Designing a Minibinder for an FtsK Gamma Domain-Containing Protein

The target is an FtsK gamma domain-containing protein from Vibrionaceae, or possibly one domain of it. Its site is made mostly of helices and loops, where arginines and tyrosines lie among smaller residues.

The target sequence is: MNHDDLMMKLEQREQRILNQVVVGLSEREVFGTSAIQRLCRIGYNFARRIVELGVSEGLFCSVNDYQFSLTEQGKALSEKIKNQQKQPL

The starting design, a 94-residue minibinder, is: SEEIDALYGAPDKDGKRGVVSGITKSGKVYAKIVPSVADLDNVTASDLKKTSVDLSNVKNLESLDALPPKIDESKDKATFYFVDEDGNEYPVTI

Computed backbone of the complex, before any changes:
Amino acid sequence: MNHDDLMMKLEQREQRILNQVVVGLSEREVFGTSAIQRLCRIGYNFARRIVELGVSEGLFCSVNDYQFSLTEQGKALSEKIKNQQKQPL
Amino acid sequence: SEEIDALYGAPDKDGKRGVVSGITKSGKVYAKIVPSVADLDNVTASDLKKTSVDLSNVKNLESLDALPPKIDESKDKATFYFVDEDGNEYPVTI
Repeated sequence: MNHDDLMMKLEQREQRILNQVVVGLSEREVFGTSAIQRLCRIGYNFARRIVELGVSEGLFCSVNDYQFSLTEQGKALSEKIKNQQKQPL
Repeated sequence: SEEIDALYGAPDKDGKRGVVSGITKSGKVYAKIVPSVADLDNVTASDLKKTSVDLSNVKNLESLDALPPKIDESKDKATFYFVDEDGNEYPVTI
């Protein structure tokens, strides 16, 4: 497996985790890395990377030094994924 | 013996050390102070030690987030809070 294939697989995993977060925490007004760790069964450092990715993509915003919330874009992505999961259409 | 569902890692505010913690379904808290942020991912549930803290009266244990700890300069003691969705804080001492 070359470097480009490895990077693609890592990005795919990050996106899957990010999608899981926007769906699983969509009803939380605020959440920290602990909620991500519990939801996704991942360590702190990977949960931190997911937070940074979500902020950089505009899906999360910082509420304070240790808590975040979904942006409108993050909420919209959550609804999109939920609708895809429900549709037998 | 009670199982810990998931581990919560939190670095101190200086980013030098941290605490890994876990809560059982009955609300018993286990924790360990780690020597570095990298070690936050290298601790398993069996590595944790039981604290004197009992959160059995907390209604939604699954909603708790672990806040950054304050670690004593002796490196043997720490304090931190779990916080729920409503902003209630639950102190833990190690």

Every structure and effect on binding here comes from computation, not measurement.

At the start, the binder's first strand lies against target Ser34, Gln37, Arg38 and Tyr44, and its first helix meets target Gly43, Tyr44 and Asn45. Binder loop residues 62 to 68 reach target Arg28, Ser34, Arg38 and Tyr66. All changes are to the binder, and each design is made from, and compared with, the best design so far.

Q: What do p.Val37Thr and p.Asp41Thr in the first helix do alongside p.Leu64Ile in the loop?

A: They are expected to reduce affinity. Binder Val37 originally rests on target Tyr44, while binder Asp41 hydrogen-bonds to the backbone of target Tyr44 and Asn45. The backbone of binder Leu64 bonds to target Arg38. The variant cannot be placed reliably, so its contacts are unknown.

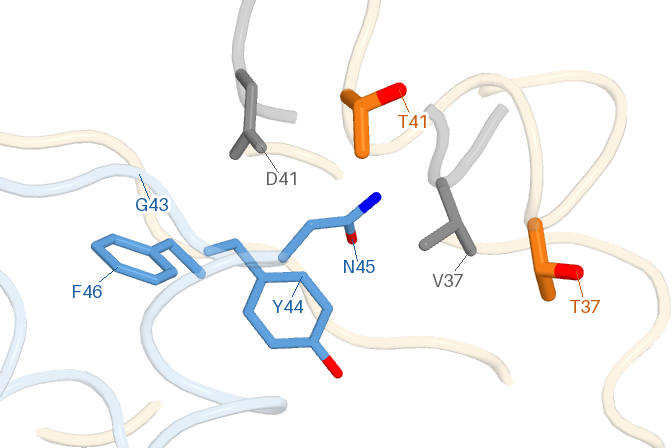
Changes p.Asp41Thr and p.Val37Thr near target Tyr44 and Asn45, with old side chains gray, new ones orange and target residues blue. Only one of the repeated predictions is pictured each time, with dashes for its possible hydrogen bonds; the text follows the consensus of the predictions, so the two can differ.

Q: What if p.Asp41Thr comes with the loop changes p.Asp5Tyr and p.Leu7Phe?

A: This is computed to be unfavorable. Beforehand, binder Asp5 has a backbone hydrogen bond to target Arg41, and binder Leu7 grazes target Gln37. No dependable pose emerges afterward. Threonine may replace aspartate poorly beside the target backbone, but that change is not isolated.

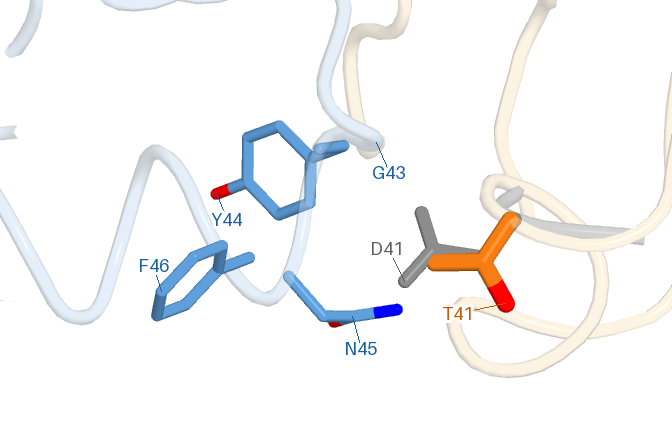
Change p.Asp41Thr, laid onto the earlier pose, by target Gly43 through Phe46.

Q: Does shortening a loop acid with p.Glu62Asp matter?

A: Predicted affinity is about the same, and the change is not kept. Both residues bond to target Arg38 through their backbone, which may explain the tolerance. Aspartate also leans on that arginine, without evident benefit.

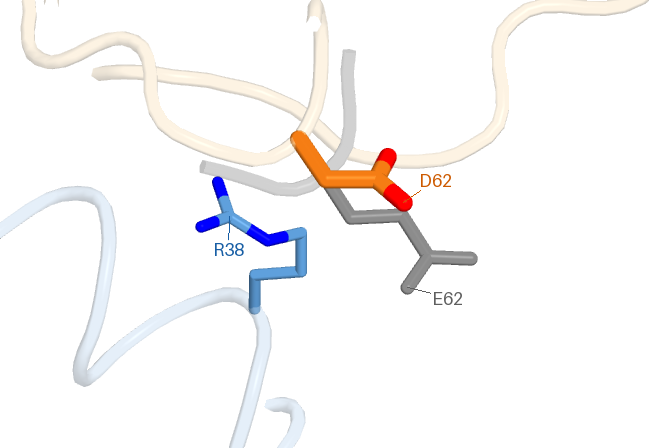
Change p.Glu62Asp beside target Arg38.

Q: How does p.Gly9Leu in the first strand fare with p.Asp65Thr and p.Ala66Gln in the loop?

A: The trio is expected to reduce affinity. Binder Gly9 and Ala66 start with backbone bonds to target Gln37 and Ser34, respectively. Binder Asp65 forms a salt bridge with target Arg28 and bonds to the backbone of target Gly32 and Ala35. The new arrangement is too uncertain to show which contacts survive.

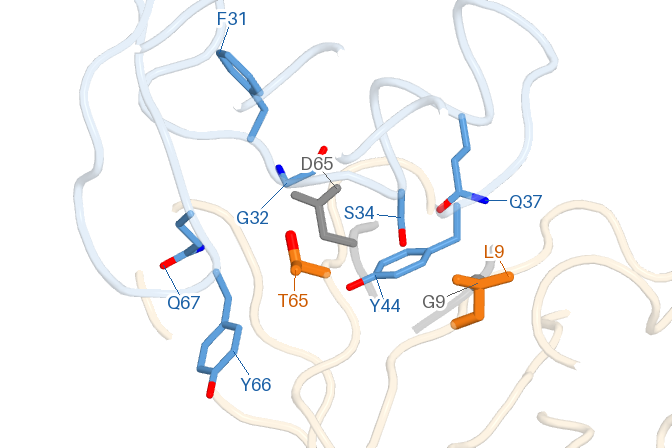
Changes p.Asp65Thr and p.Gly9Leu with target Gly32, Ser34, Gln37 and Tyr44.

Q: And the loop pair p.Asp65Met and p.Ala66His?

A: It is computed to be roughly neutral and is not retained. The polar contacts of both positions vanish, leaving methionine brushing target Ser34 and histidine brushing target Tyr66. New links may compensate: binder Glu62 pairs with target Arg28, and binder Asp41 bonds to the backbone of target Phe46.

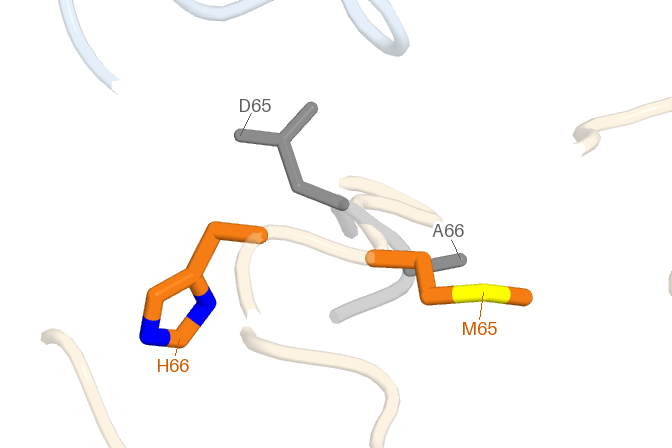
Changes p.Asp65Met and p.Ala66His, with the old binder laid onto the new pose.

Q: What follows from replacing two acids through p.Asp41Tyr and p.Glu62Ala?

A: This is expected to reduce affinity greatly, and it yields no trustworthy pose. A bulky ring probably cannot reproduce aspartate's bonds to target Tyr44 and Asn45, although the alanine may contribute too.

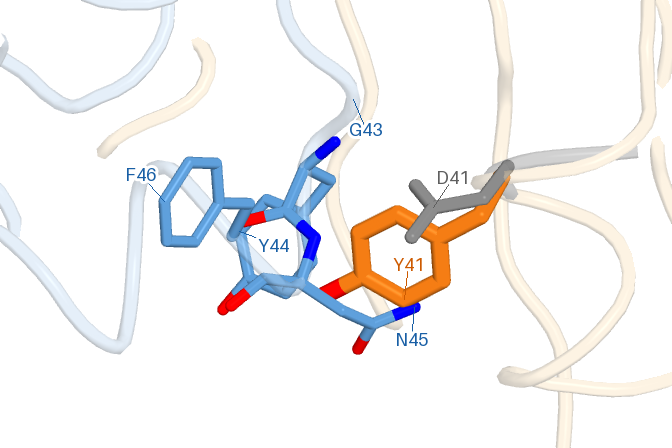
Change p.Asp41Tyr, laid onto the earlier pose, near target Tyr44 and Asn45.

Q: What about p.Gly9Val and p.Pro11Tyr, both in the first strand?

A: The pair is computed to be unfavorable. Binder Gly9 normally bonds to target Gln37, and binder Pro11 sits against target Tyr44. Larger side chains may crowd this close approach, but no reliable pose is available to check.

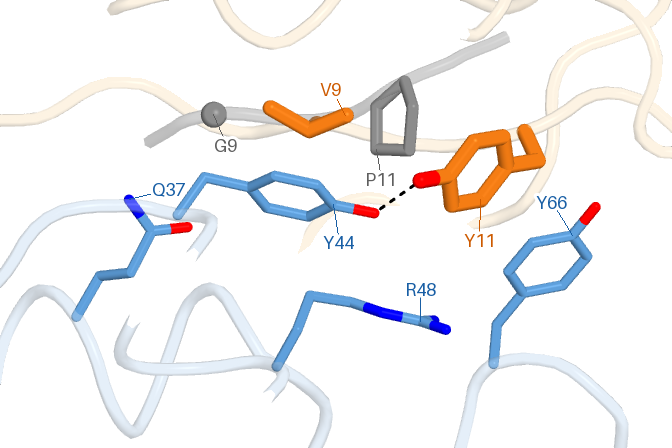
Changes p.Gly9Val and p.Pro11Tyr among target Gln37, Tyr44, Arg48 and Tyr66.

Q: What does a large ring in the loop, p.Ser63Trp, do?

A: Expected affinity hardly moves, so the starting design remains the best design so far. Tryptophan keeps the backbone bond to target Arg28 and adds packing there, perhaps offset by binder Tyr8 losing its packing against target Arg38.

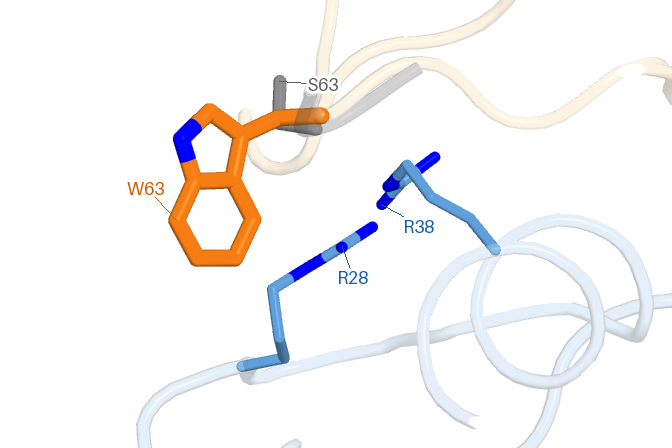
Change p.Ser63Trp near target Arg28 and Arg38.

Q: How do the loop changes p.Lys75Thr and p.Glu85Lys turn out?

A: They are expected to enhance affinity, and both are carried forward. Binder position 75 has no lasting target contact either way. Binder Lys85 still lies against target Arg28, but that arginine loses its salt bridges to binder positions 85 and 65. Binder Asp41 and Asp65 gain packing on target Tyr44 and Ala35, respectively. These contacts do not readily explain the gain.

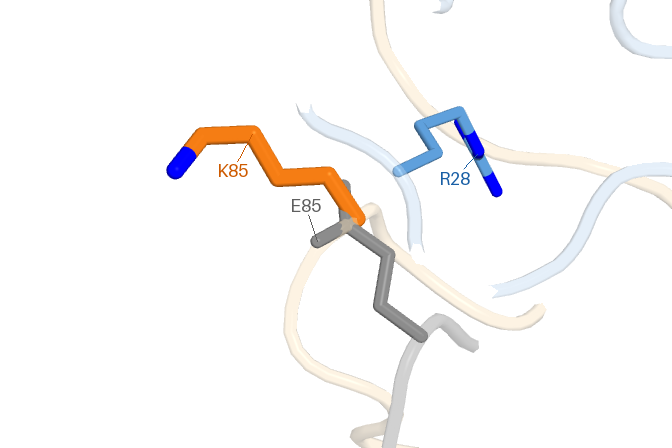
Change p.Glu85Lys beside target Arg28.

Q: What happens with p.Tyr8Ala in the first strand plus p.Ser63Asn and p.Leu64Tyr in the loop?

A: The set is computed to be favorable and becomes the best design so far. Binder Ala8 gives up tyrosine's contacts with target Arg38 and sits against target Ser34 and Gln37. Binder Tyr64 now packs against that arginine, which leucine only skimmed. Binder Asn63 adds a bond to the backbone of target Gly24 and touches target Leu25 and Leu39. Aromatic rings suit arginine's flat charged group, but no single change can take the credit.

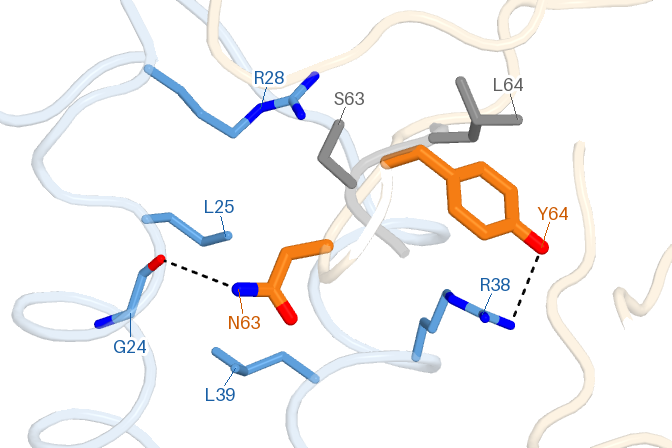
Changes p.Ser63Asn and p.Leu64Tyr with target Gly24, Leu25, Arg28, Arg38 and Leu39.

Q: What does p.Ala66Gln do on its own?

A: It is expected to enhance affinity and is kept. The backbone bond to target Ser34 remains, and the longer amide side chain adds a hydrogen bond to target Arg38, a plausible source of the gain. Binder Ala8 and Leu67 also gain packing on target Arg38 and Tyr66, respectively. This change appeared earlier in an unfavorable trio, so a group's outcome need not apply to each member.

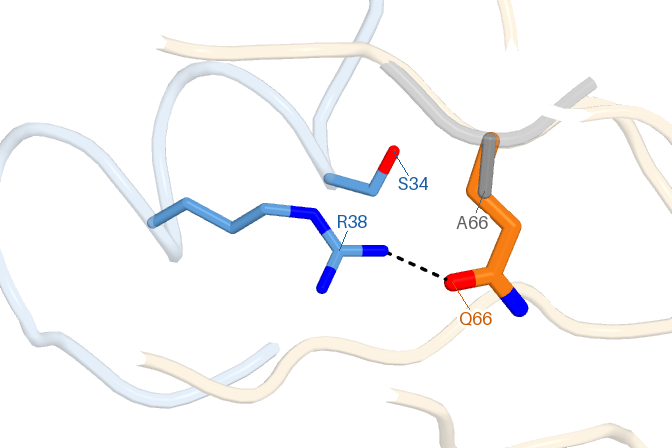
Change p.Ala66Gln near target Ser34 and Arg38.

Q: What comes of two loop aromatics, p.Leu7Trp and p.Pro68Phe?

A: They are computed to be strongly unfavorable. Tryptophan makes only glancing contact, and phenylalanine meets target Tyr66 as proline did. However, binder Lys13 and Leu67 leave that tyrosine, and binder Asp5 loses the salt bridge it now has with target Arg41. Proline's rigidity may help hold the loop in shape.

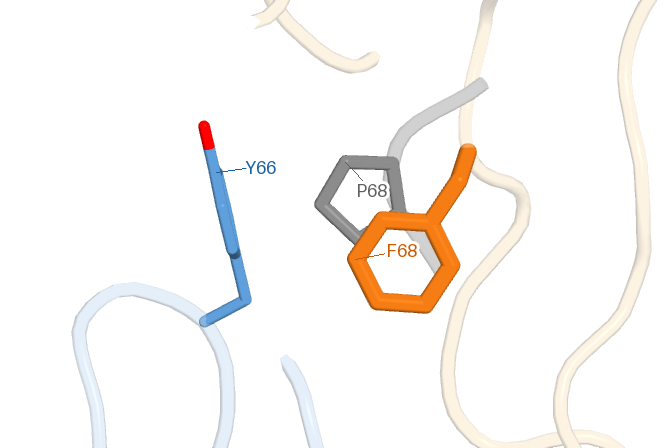
Change p.Pro68Phe beside target Tyr66.

Q: How about p.Asp5Tyr with p.Pro11Met?

A: Together they are expected to reduce affinity sharply. Tyrosine loses both the salt bridge and the backbone bond to target Arg41, while methionine scarcely reaches target Tyr44, where proline packed. Either loss could matter.

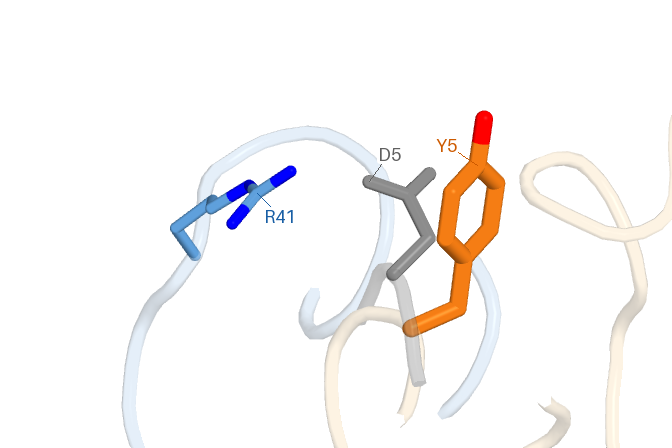
Change p.Asp5Tyr near target Arg41.

Q: Where do p.Asp65Glu and p.Pro68Gln lead?

A: The result is computed to be highly unfavorable. Binder Asp65 nestles against target Phe31, Gly32 and Ala35, bonding to the backbone there and to target Ser34. Glutamate trades this for a salt bridge with target Arg28, while glutamine maintains contact with target Tyr66. Fit may therefore count for more than charge at binder position 65, though losing proline could also hurt.

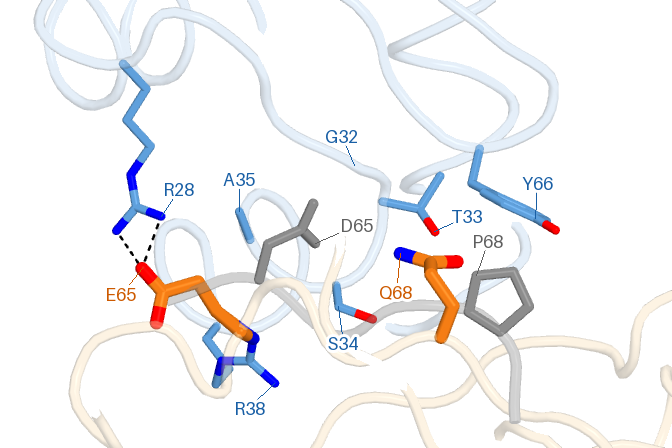
Changes p.Asp65Glu and p.Pro68Gln with target Arg28, Gly32, Ser34 and Tyr66.

Q: What is the effect of a shorter polar residue, p.Gln66Ser?

A: It is expected to reduce affinity. Serine still bonds to target Arg38, but target Ser34 loses its bonds to binder positions 66 and 65, gaining one from binder Gly9. Glutamine's advantage thus seems to lie in reaching the arginine while keeping the loop seated.

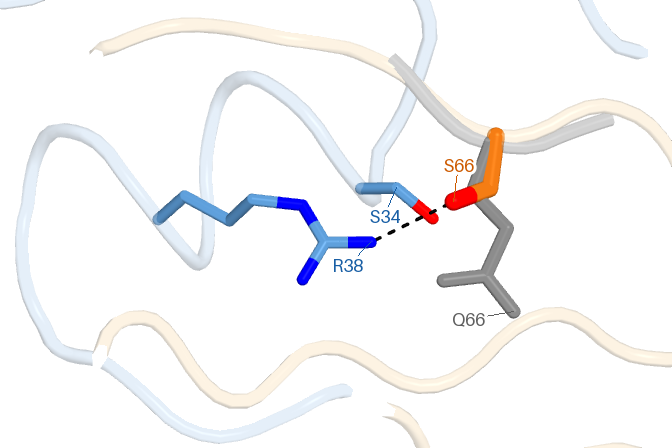
Change p.Gln66Ser beside target Ser34 and Arg38.

Q: How does the loop respond to p.Glu62Arg and p.Asp65Gln?

A: The pair is computed to be very unfavorable. Binder position 62, formerly just brushing target Arg28, now puts a positive charge near target Arg41. Glutamine retains bonds to target Gly32 and Ser34 but loses target Phe31 and Ala35. Repulsion and a looser fit may both contribute.

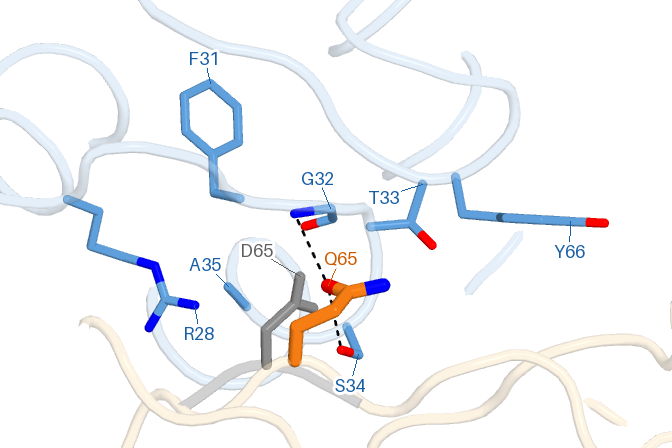
Change p.Asp65Gln among target Phe31, Gly32, Ser34 and Ala35.

Q: What of p.Ala8Gly in the strand, p.Leu40Ala in the helix and p.Leu67Ile in the loop?

A: They are expected to reduce affinity substantially. Glycine retains only faint contact with target Ser34, Gln37 and Arg38, alanine hardly reaches target Tyr44, and isoleucine leaves target Tyr66. Binder Asp65 and Gln66 also lose their bonds to target Ser34, suggesting that this packing supports neighboring polar contacts.

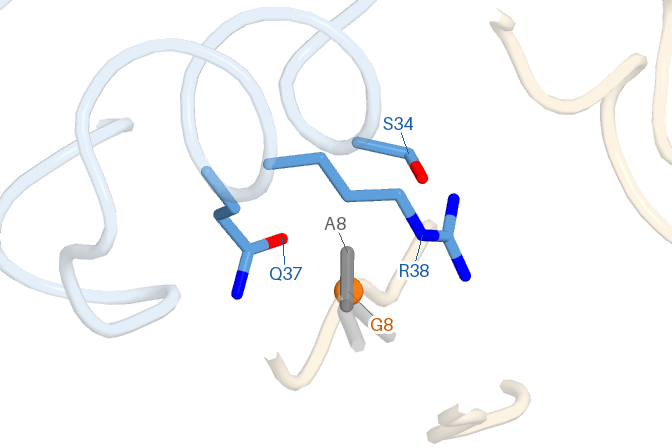
Change p.Ala8Gly near target Ser34, Gln37 and Arg38.

The best design overall carries p.Tyr8Ala, p.Ser63Asn, p.Leu64Tyr, p.Ala66Gln, p.Lys75Thr and p.Glu85Lys. It is computed to be far more favorable than the start, with a confidently predicted interface.

Its sequence is: SEEIDALAGAPDKDGKRGVVSGITKSGKVYAKIVPSVADLDNVTASDLKKTSVDLSNVKNLENYDQLPPKIDESTDKATFYFVDKDGNEYPVTI

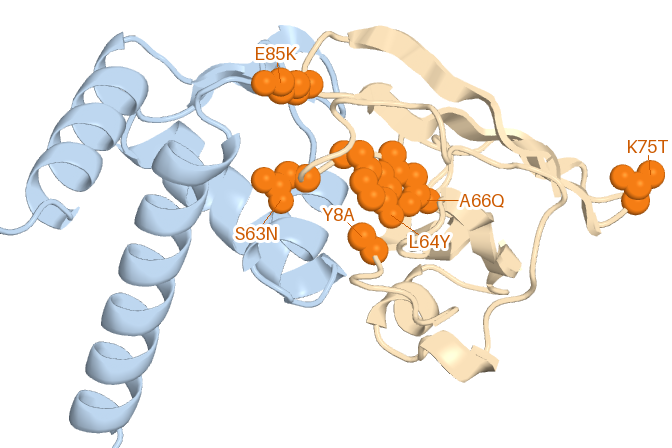
The whole final complex, with the target pale blue, the binder pale orange and side chains that differ from the start as orange spheres.

For this target, the predictions favor short acids at key binder positions: Asp5 pairing with target Arg41, and Asp41 and Asp65 bonding to target backbone. Methionine at binder position 65 is tolerated in one early pairing, so that preference may depend on context. They also favor surrounding target Arg38 with a small binder Ala8, an aromatic Tyr64 and a long, polar Gln66, with binder Asn63 against target Leu39. Nonpolar binder residues cover the tyrosines: Pro11, Val37 and Leu40 on target Tyr44, and Leu67 and Pro68 on target Tyr66.

Judging mostly from combined changes, the predictions disfavor enlarging binder Gly9, replacing either interface proline, trimming the nonpolar contacts or placing positive charge beside target Arg41. Salt bridges to target Arg28 appear dispensable, so close fit and backbone hydrogen bonds look like the better things to preserve.